Biochemist: The target is a putative molybdopterin oxidoreductase: MILKNIFLQGIFPFDGAGLEKAVPIHSQLSHFVPDGVINQTLYFRGGNSSAELITVVLMRDGVPMRYFPIAAKGDVHVPLRVVEDIDGGSLIELRLLADTGVSGSVVIDMGMVEH

The starting binder is a nanobody, numbered sequentially along its chain: QVQLVESGGGLVQAGGSLRLSCAASGSNFRFQTWGWYRQAPGKQREVVATSATENYNLYADSVKGRFTISRDNDKNTVDLQMNNLKPEDTADYYCRAAVRIGPTSPEKYWGQGTQVTVSS

Here is the predicted structure of the unmutated complex.
């Protein structure tokens, strides 16, 4: 079995839609897990240029899986100790929570493996 | 028992159009995501279009601008409008829906497929 690295990464503008509404960040921050493959998220790095708290949300098939809050003007690095298996056929995507009127840039670097 | 049933497949000439439909029965679920997938002979199943939310759709690069996914939460249906069809679009097309029933990972359901053949 060949192990394949998948990265969801980049720097993206955002406009918050409220603390109850996780909005998509960018279509390149999505990944379809192929049939017969197991995907595992290994780490997340994020950065927040805005003056308010934001939260990056890892979604599996439209359901929140992990939350990564990032302080105002801050960054996080989260090596995941609990690695969940994400089965084939799943849609993985990153969305963002920020209050209405909050805007800025988010740095995203999420590393995954497939086997 | 949740069942997804596709319809609308068939034979069409290149440049033509088809509209696929998929309906869910056997539950009162409000599905979070819907998708259309396809599998050509000898190839791995691939995603074609995803309704990630009611107002956010994702498309494979090969179909952008030609295919449009739409959902109707009240009818528990998803459609795929396929325009300007090409022979390389020939495949079995599968509907998929996902819903969170419990506190863990979402449940995923697949249809049995509908054949689309595009003649040159």
């Amino acid at each position: 079995m060949i192990l394949k690295n998948i990265f969801l990464q980049g720097i993206f503008p955002f406009d918050g839609a409220g603390l109850e509404k996780a909005v998509p960040i960018h279509s390149q921050l999505s990944h379809f897990v192929p049939d017969g493959v197991i995907n595992q998220t290994l780490y997340f790095r994020g950065g927040n240029s805005s003056a308010e708290l934001i939260t990056v949300v890892l979604m599996r098939d439209g359901v929140p899986m992990r939350y990564f809050p990032i302080a105002a003007k801050g960054d996080v690095h989260v090596p995941l100790r609990v690695v969940e298996d994400i089965d084939g056929g799943s849609l993985i995507e990153l969305r963002l929570l920020a209050d209405t009127g909050v805007s800025g840039s988010v740095v995203i670097d999420m590393g995954m493996v497939e086997h | 028992q949740v069942q997804l049933v596709e319809s609308g497949g068939g034979l069409v000439q290149a440049g033509g159009s088809l509209r696929l439909s998929c309906a869910a029965s056997g539950s009162n679920f409000r599905f979070q995501t819907w998708g259309w997938y396809r599998q050509a002979p000898g190839k791995q199943r691939e995603v074609v279009a995803t309704s990630a939310t009611e107002n956010y759709n994702l498309y494979a690069d090969s179909v952008k601008g030609r295919f449009t996914i739409s959902r109707d939460n009240d009818k528990n249906t998803v459609d795929l409008q396929m325009n300007n069809l090409k022979p390389e679009d020939t495949a079995d097309y599968y509907c998929r829906a996902a819903v969170r029933i419990g506190p863990t990972s979402p449940e995923k359901y697949w249809g049995q497929g509908t054949q689309v053949t595009v003649s040159s």

How does it sit?

Structural biologist: CDR1 and CDR3 gather around target R60 to V63. Binder R96 forms a salt bridge with target D61, and binder K108 with target D87. CDR2 lies against target P24, S27 and L91, while the framework meets target F32 and D35. All structures and binding effects here are computed estimates, untested by experiment.

Biochemist: Binder T53 grazes target R95, while binder Y56 rests on target P24 and hydrogen-bonds to the backbone of target S27. Suppose T53W+Y56L were introduced. What would happen to binding?

Structural biologist: It would probably weaken, so the starting design remains our template, the best so far. The variant has no reliable pose, and the effects of the two edits cannot be separated.

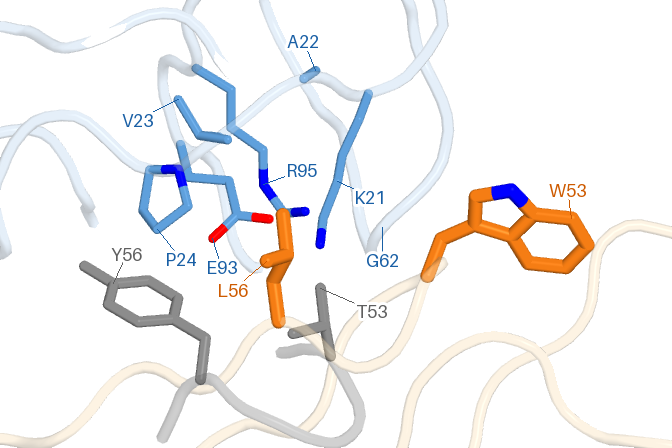
T53W+Y56L near target P24, E93 and R95, with old side chains gray, new ones orange and target residues blue. These views use one predicted model apiece and draw its polar contacts as dashes; the text follows the consensus of the predictions, so the two can differ.

Biochemist: Binder R96 pairs with target D61 and hydrogen-bonds to the backbone of target G89. True or false: compared with the template, R96Y changes predicted binding very little.

Structural biologist: False; predicted binding deteriorates. The model cannot place this variant with confidence, but tyrosine lacks the charge for a salt bridge, which is a plausible cause.

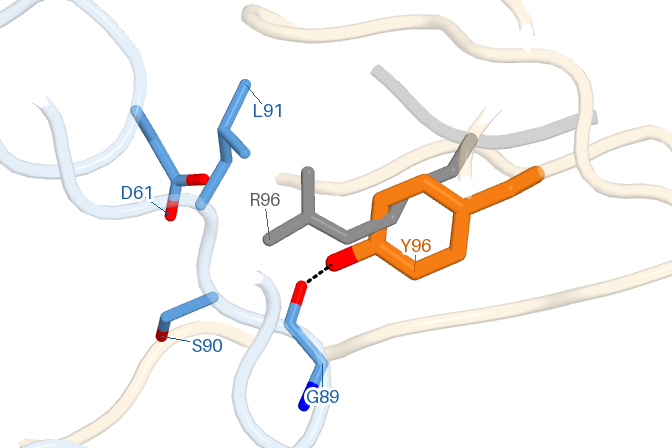
R96Y near target D61 and G89.

Biochemist: Binder T50 touches target L91. True or false: with T50R+Y56L, which also replaces the tyrosine on target P24, the binder is no longer expected to bind as well as the template.

Structural biologist: True, it likely binds less well, and its placement is uncertain. Both Y56L variants remove an aromatic ring, though each also adds bulk elsewhere that could be responsible.

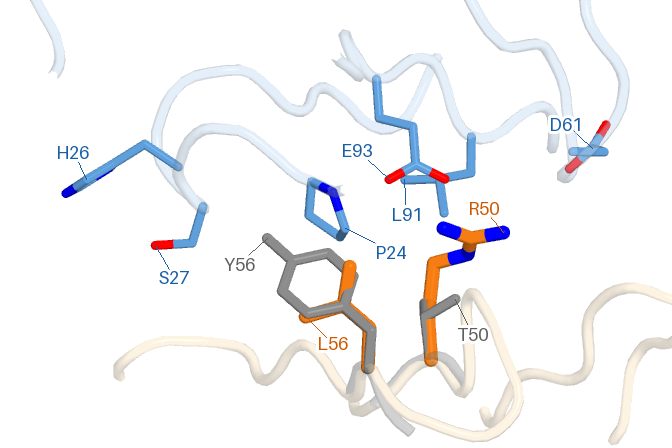
T50R+Y56L laid onto the template's pose, near target P24, S27 and L91.

Biochemist: Binder T33 and R96 both contact target D61. Up, down, or flat: binding after T33K+R96S?

Structural biologist: Down, in the prediction, with no dependable pose. A lysine at a nearby position apparently cannot stand in for the arginine.

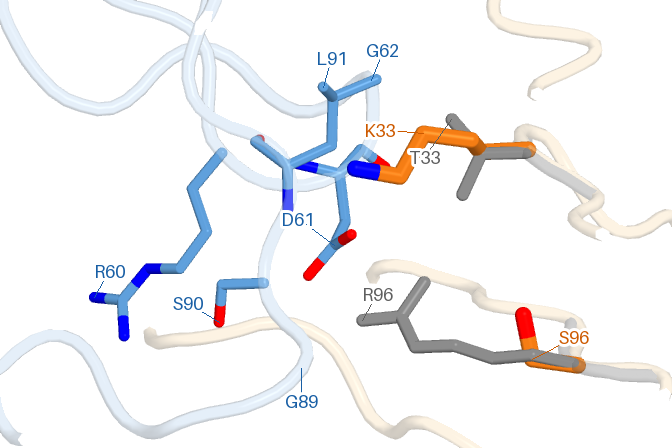
T33K+R96S laid onto the template's pose, near target D61 and G89.

Biochemist: Binder L58 lies against target S27 and L91. Suppose L58W+R96Y were introduced, also replacing the arginine on target D61. What would happen?

Structural biologist: Binding would probably weaken, and no clear arrangement emerges. R96Y is unfavorable alone, so this says little about the tryptophan.

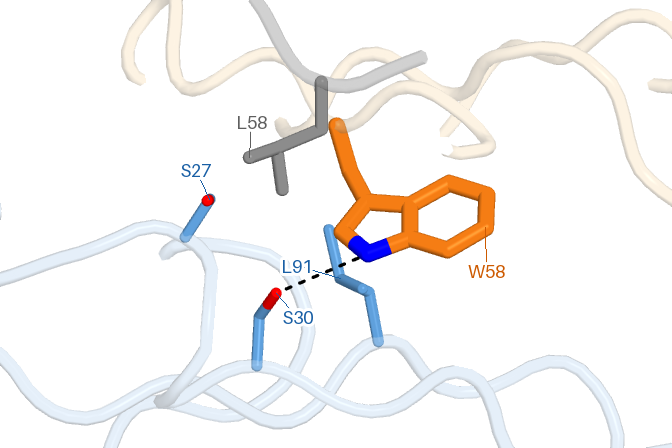
L58W near target S27, S30 and L91.

Biochemist: Binder T33 touches target D61, and binder Y56 meets target P24 and S27. True or false: T33V+Y56F changes predicted binding very little.

Structural biologist: False; predicted binding improves greatly, and this becomes the template. Binder V33 still touches target D61, while F56 gives up the hydrogen bond and nestles against target P24, H26 and S27. Elsewhere, binder T53 reaches target P24, binder K108 meets target D61, and the binder's T104 backbone hydrogen-bonds to target R60. Each edit removes a hydroxyl while roughly keeping the shape, which may make burial cheaper, but neither can take the credit alone.

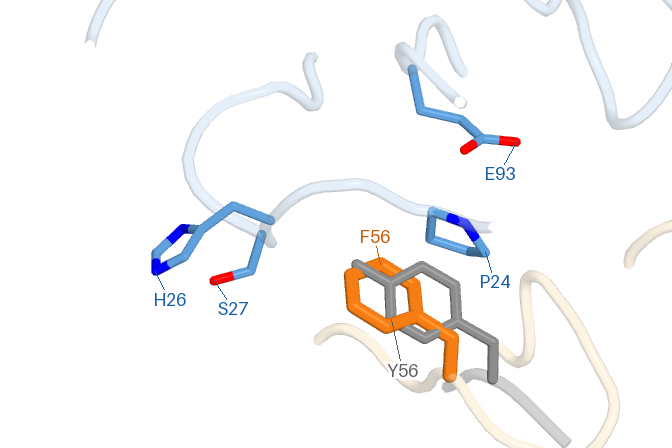
Y56F near target P24, H26 and S27.

Biochemist: Binder Q32 sits against target G62. True or false: with Q32K, predicted binding falls short of the new template's.

Structural biologist: True, it is expected to bind far less well. The lysine still touches target G62, so the contacts do not explain the drop. Partly burying an unpaired charge is one possibility.

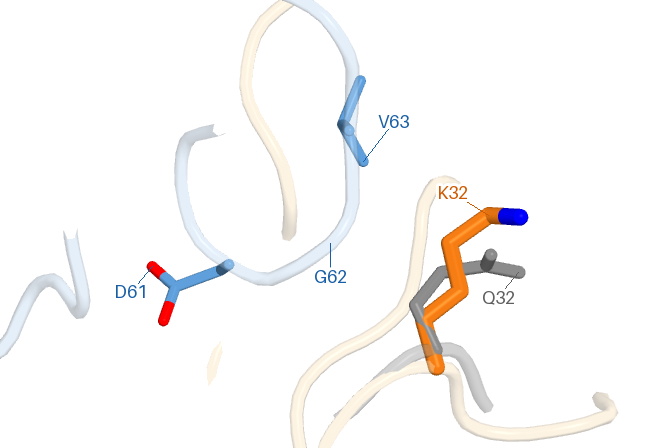
Q32K near target D61, G62 and V63.

Biochemist: Binder R100 leans on target V63. Up, down, or flat: binding after R100Q?

Structural biologist: Down, as modelled. Glutamine keeps that contact, but binder T104 loses its bond to target R60, and binder K108 its packing against target D61. The cost may come from a shift in CDR3.

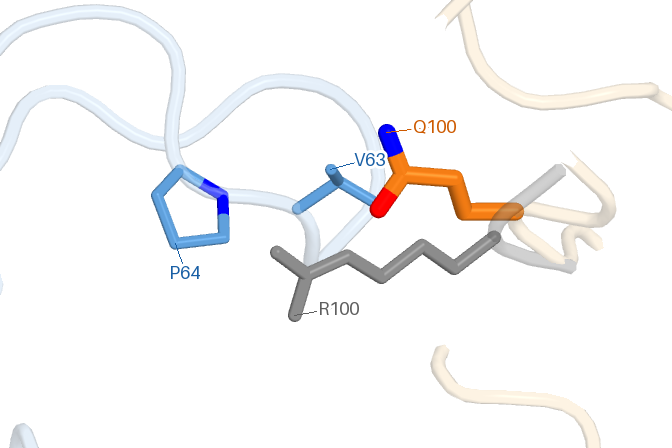
R100Q near target V63 and P64.

Biochemist: The backbone of binder A52 hydrogen-bonds to target R95. Suppose A52V were introduced. What would happen to binding?

Structural biologist: It would likely improve, and A52V joins the template. Valine trades that bond for packing against target L91 and E93, while binder L58 leaves target L91. The branched side chain probably fills space that alanine leaves open on this strand.

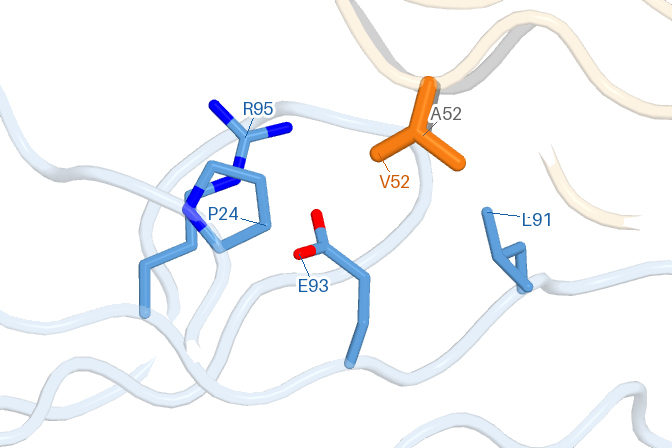
A52V near target L91, E93 and R95.

Biochemist: Binder R100 still rests on target V63. True or false: on this template, R100Q changes predicted binding very little.

Structural biologist: True, and the template keeps its arginine. Glutamine again touches target V63, while binder K108 loses its salt bridge to target D87. Binder T104 keeps its bond this time, which may be why the same edit is tolerated.

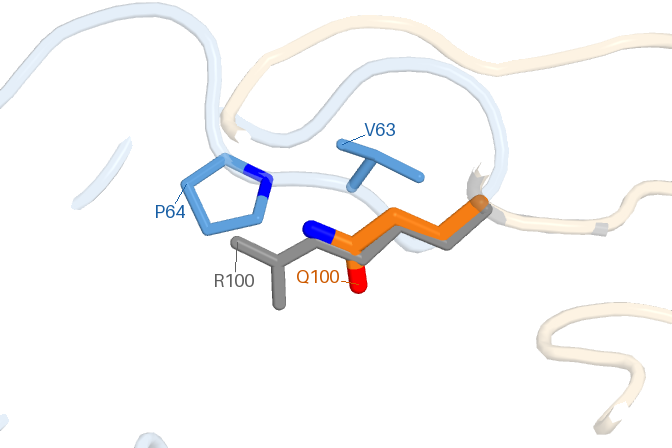
R100Q beside target V63 and P64.

Biochemist: Binder I101 has no consistent contact with the target. True or false: with I101V, the binder is no longer expected to bind as well.

Structural biologist: False; it likely binds about as well, and the template stays unchanged. Valine makes no lasting contact either. The bridge from binder K108 to target D87 again disappears without evident cost, suggesting it is dispensable.

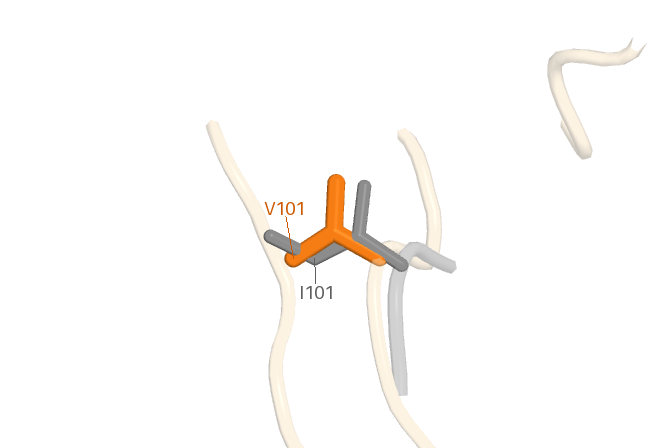
I101V, with no target residue close enough to be drawn.

Biochemist: Binder R100 touches target V63, and binder P106 fits against target R60, D61 and V63. Up, down, or flat: binding after R100M+P106Y?

Structural biologist: Sharply down, by prediction. Methionine only brushes target V63. Tyrosine hydrogen-bonds to target R60 and D61, but binder R96 loses its salt bridge and binder T104 its backbone bond. The new bonds may displace more valuable ones, though either edit could contribute.

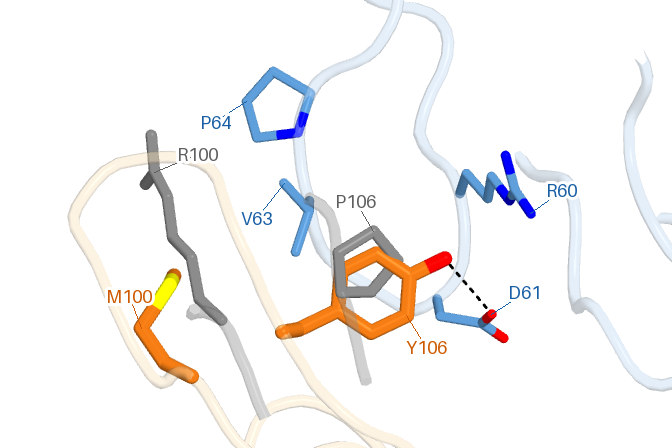
R100M+P106Y near target R60, D61 and V63.

Biochemist: In the template, binder K108 forms salt bridges with target D61 and D87, touches target G89 and hydrogen-bonds to target S90. Suppose K108Y were introduced. What would happen?

Structural biologist: Binding would probably weaken. Tyrosine touches and hydrogen-bonds to target D61 but keeps none of the other partners, and binder P106 slips off target V63. A flexible, positive side chain seems better suited to these acidic loops.

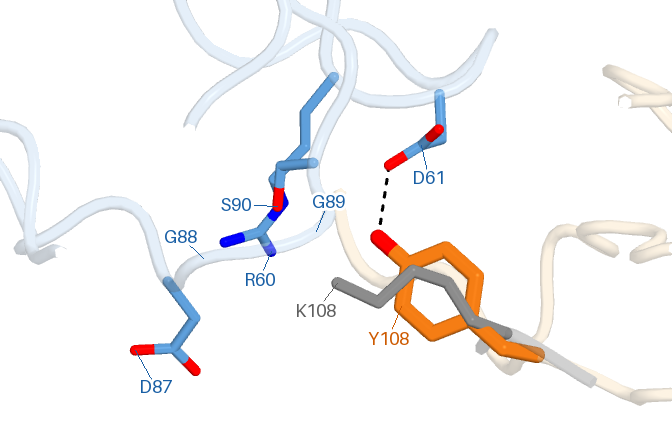
K108Y near target D61, D87, G89 and S90.

Biochemist: Back to binder P106, against target R60, D61 and V63. True or false: P106I changes predicted binding very little.

Structural biologist: False; it is expected to deteriorate. Isoleucine touches the same residues, but binder K108 loses packing against target D61 and G89, along with its bridge to target D87. Proline's rigid backbone may help position the rest of the loop.

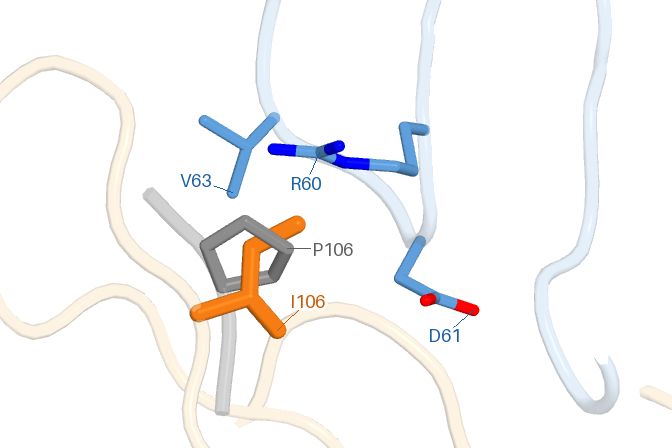
P106I near target R60, D61 and V63.

Biochemist: Binder V33 contacts target D61 and L91, and binder G102 skims target V63. True or false: with V33F+G102D, predicted binding no longer matches the template's.

Structural biologist: True, it likely binds far less well, and no trustworthy pose emerges. Phenylalanine may be too large for the site, or aspartate may disturb a loop that needs glycine's flexibility.

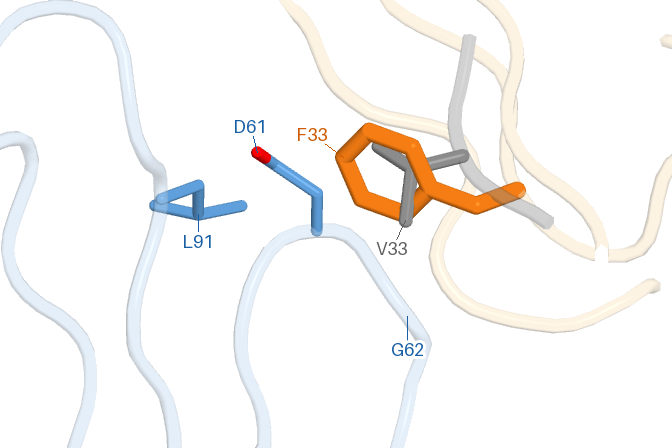
V33F near target D61, G62 and L91.

Biochemist: Binder F56 covers target P24, H26 and S27, while binder R96 holds target D61 and G89. Up, down, or flat: binding after F56R+R96Q?

Structural biologist: Far down, as computed, with no pose firm enough to show new contacts. The variant gives up both an aromatic ring and the charge at binder position 96, and either loss could matter.

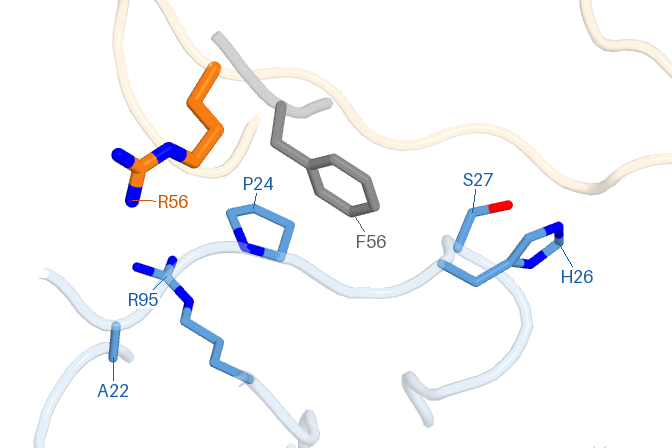
F56R near target P24, H26 and S27.

Biochemist: Binder T53 rests on target P24, and binder R96 bridges to target D61. Suppose T53A+R96I were introduced. What would happen?

Structural biologist: Binding would probably weaken a great deal. Alanine scarcely reaches target P24 and R95, isoleucine makes no stable contact, and binder Q32 and T104 lose theirs. Every variant replacing binder R96 fares worse, which points to the arginine, although T53A may share the blame.

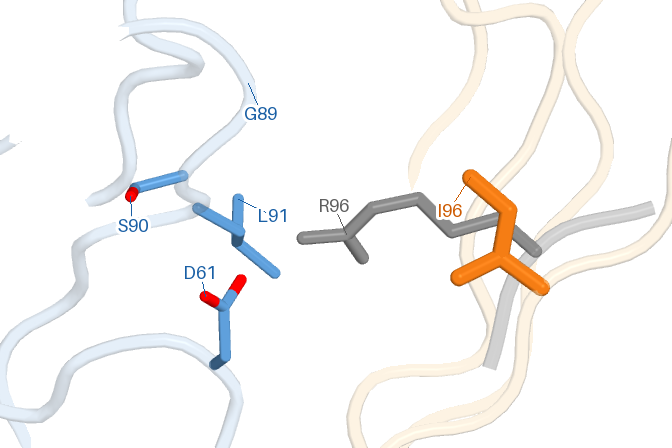
R96I near target D61 and G89.

Biochemist: Binder L58 now lies on target S27 and S30, and the binder's T104 backbone bonds to target R60. True or false: L58I+T104P changes predicted binding very little.

Structural biologist: False; predicted binding falls steeply. Isoleucine only grazes those serines, proline has no regular partner, and binder Q32 leaves target G62. Isoleucine's different branching may spoil the fit, or proline may reshape CDR3.

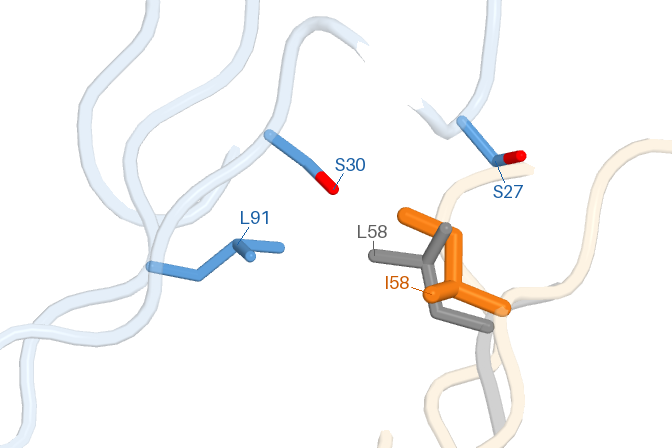
L58I near target S27, S30 and L91.

Biochemist: Neither binder R30 nor I101 keeps contact with the target. True or false: with R30D+I101V, the binder is no longer expected to bind as well as the template.

Structural biologist: False; it is predicted to bind better, and both edits are kept. Neither new residue steadily touches the target. I101V alone is neutral on this template, which implicates R30D or the combination. Binder R45 regains a salt bridge with target D35, but that also happens in some much poorer variants, so the contacts leave the gain unexplained.

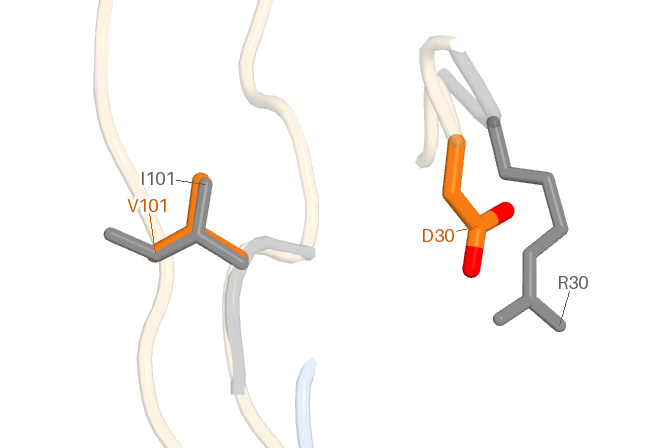
R30D+I101V, with no target residue close enough to be drawn.

Biochemist: Which design is best overall?

Structural biologist: The one carrying R30D+T33V+A52V+Y56F+I101V. Its interface is confidently modelled, and it is predicted to bind far better than the start: QVQLVESGGGLVQAGGSLRLSCAASGSNFDFQVWGWYRQAPGKQREVVATSVTENFNLYADSVKGRFTISRDNDKNTVDLQMNNLKPEDTADYYCRAAVRVGPTSPEKYWGQGTQVTVSS

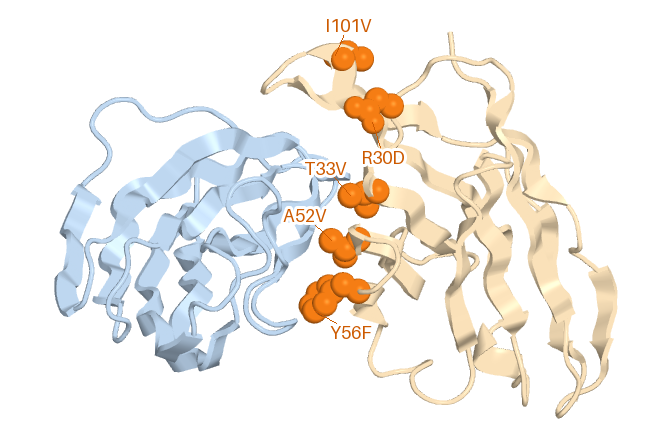
The whole final complex, with the target pale blue, the binder pale orange and side chains that differ from the start as orange spheres.

Biochemist: So what does this target want from a binder?

Structural biologist: The predictions favor positive side chains around target D61, namely binder R96 and K108, which also reach the target's G89 and S90 region. They favor a CDR3 that keeps P106 and offers its T104 backbone to target R60, with binder Q32 beside target G62. Nonpolar packing does best with valines at binder 33 and 52 against target L91, phenylalanine at binder 56 over target P24, H26 and S27, and leucine retained at binder 58. Aspartate at binder 30 may help indirectly. Several of these preferences rest on paired edits.

The predictions disfavor removing the charge from binder R96 or K108, replacing binder P106, or putting lysine at binder 32. Every variant that adds a large aromatic ring at a new interface position also fares worse, even when it gains hydrogen bonds. At this interface, the modelled gains come with small changes that preserve the network around target D61.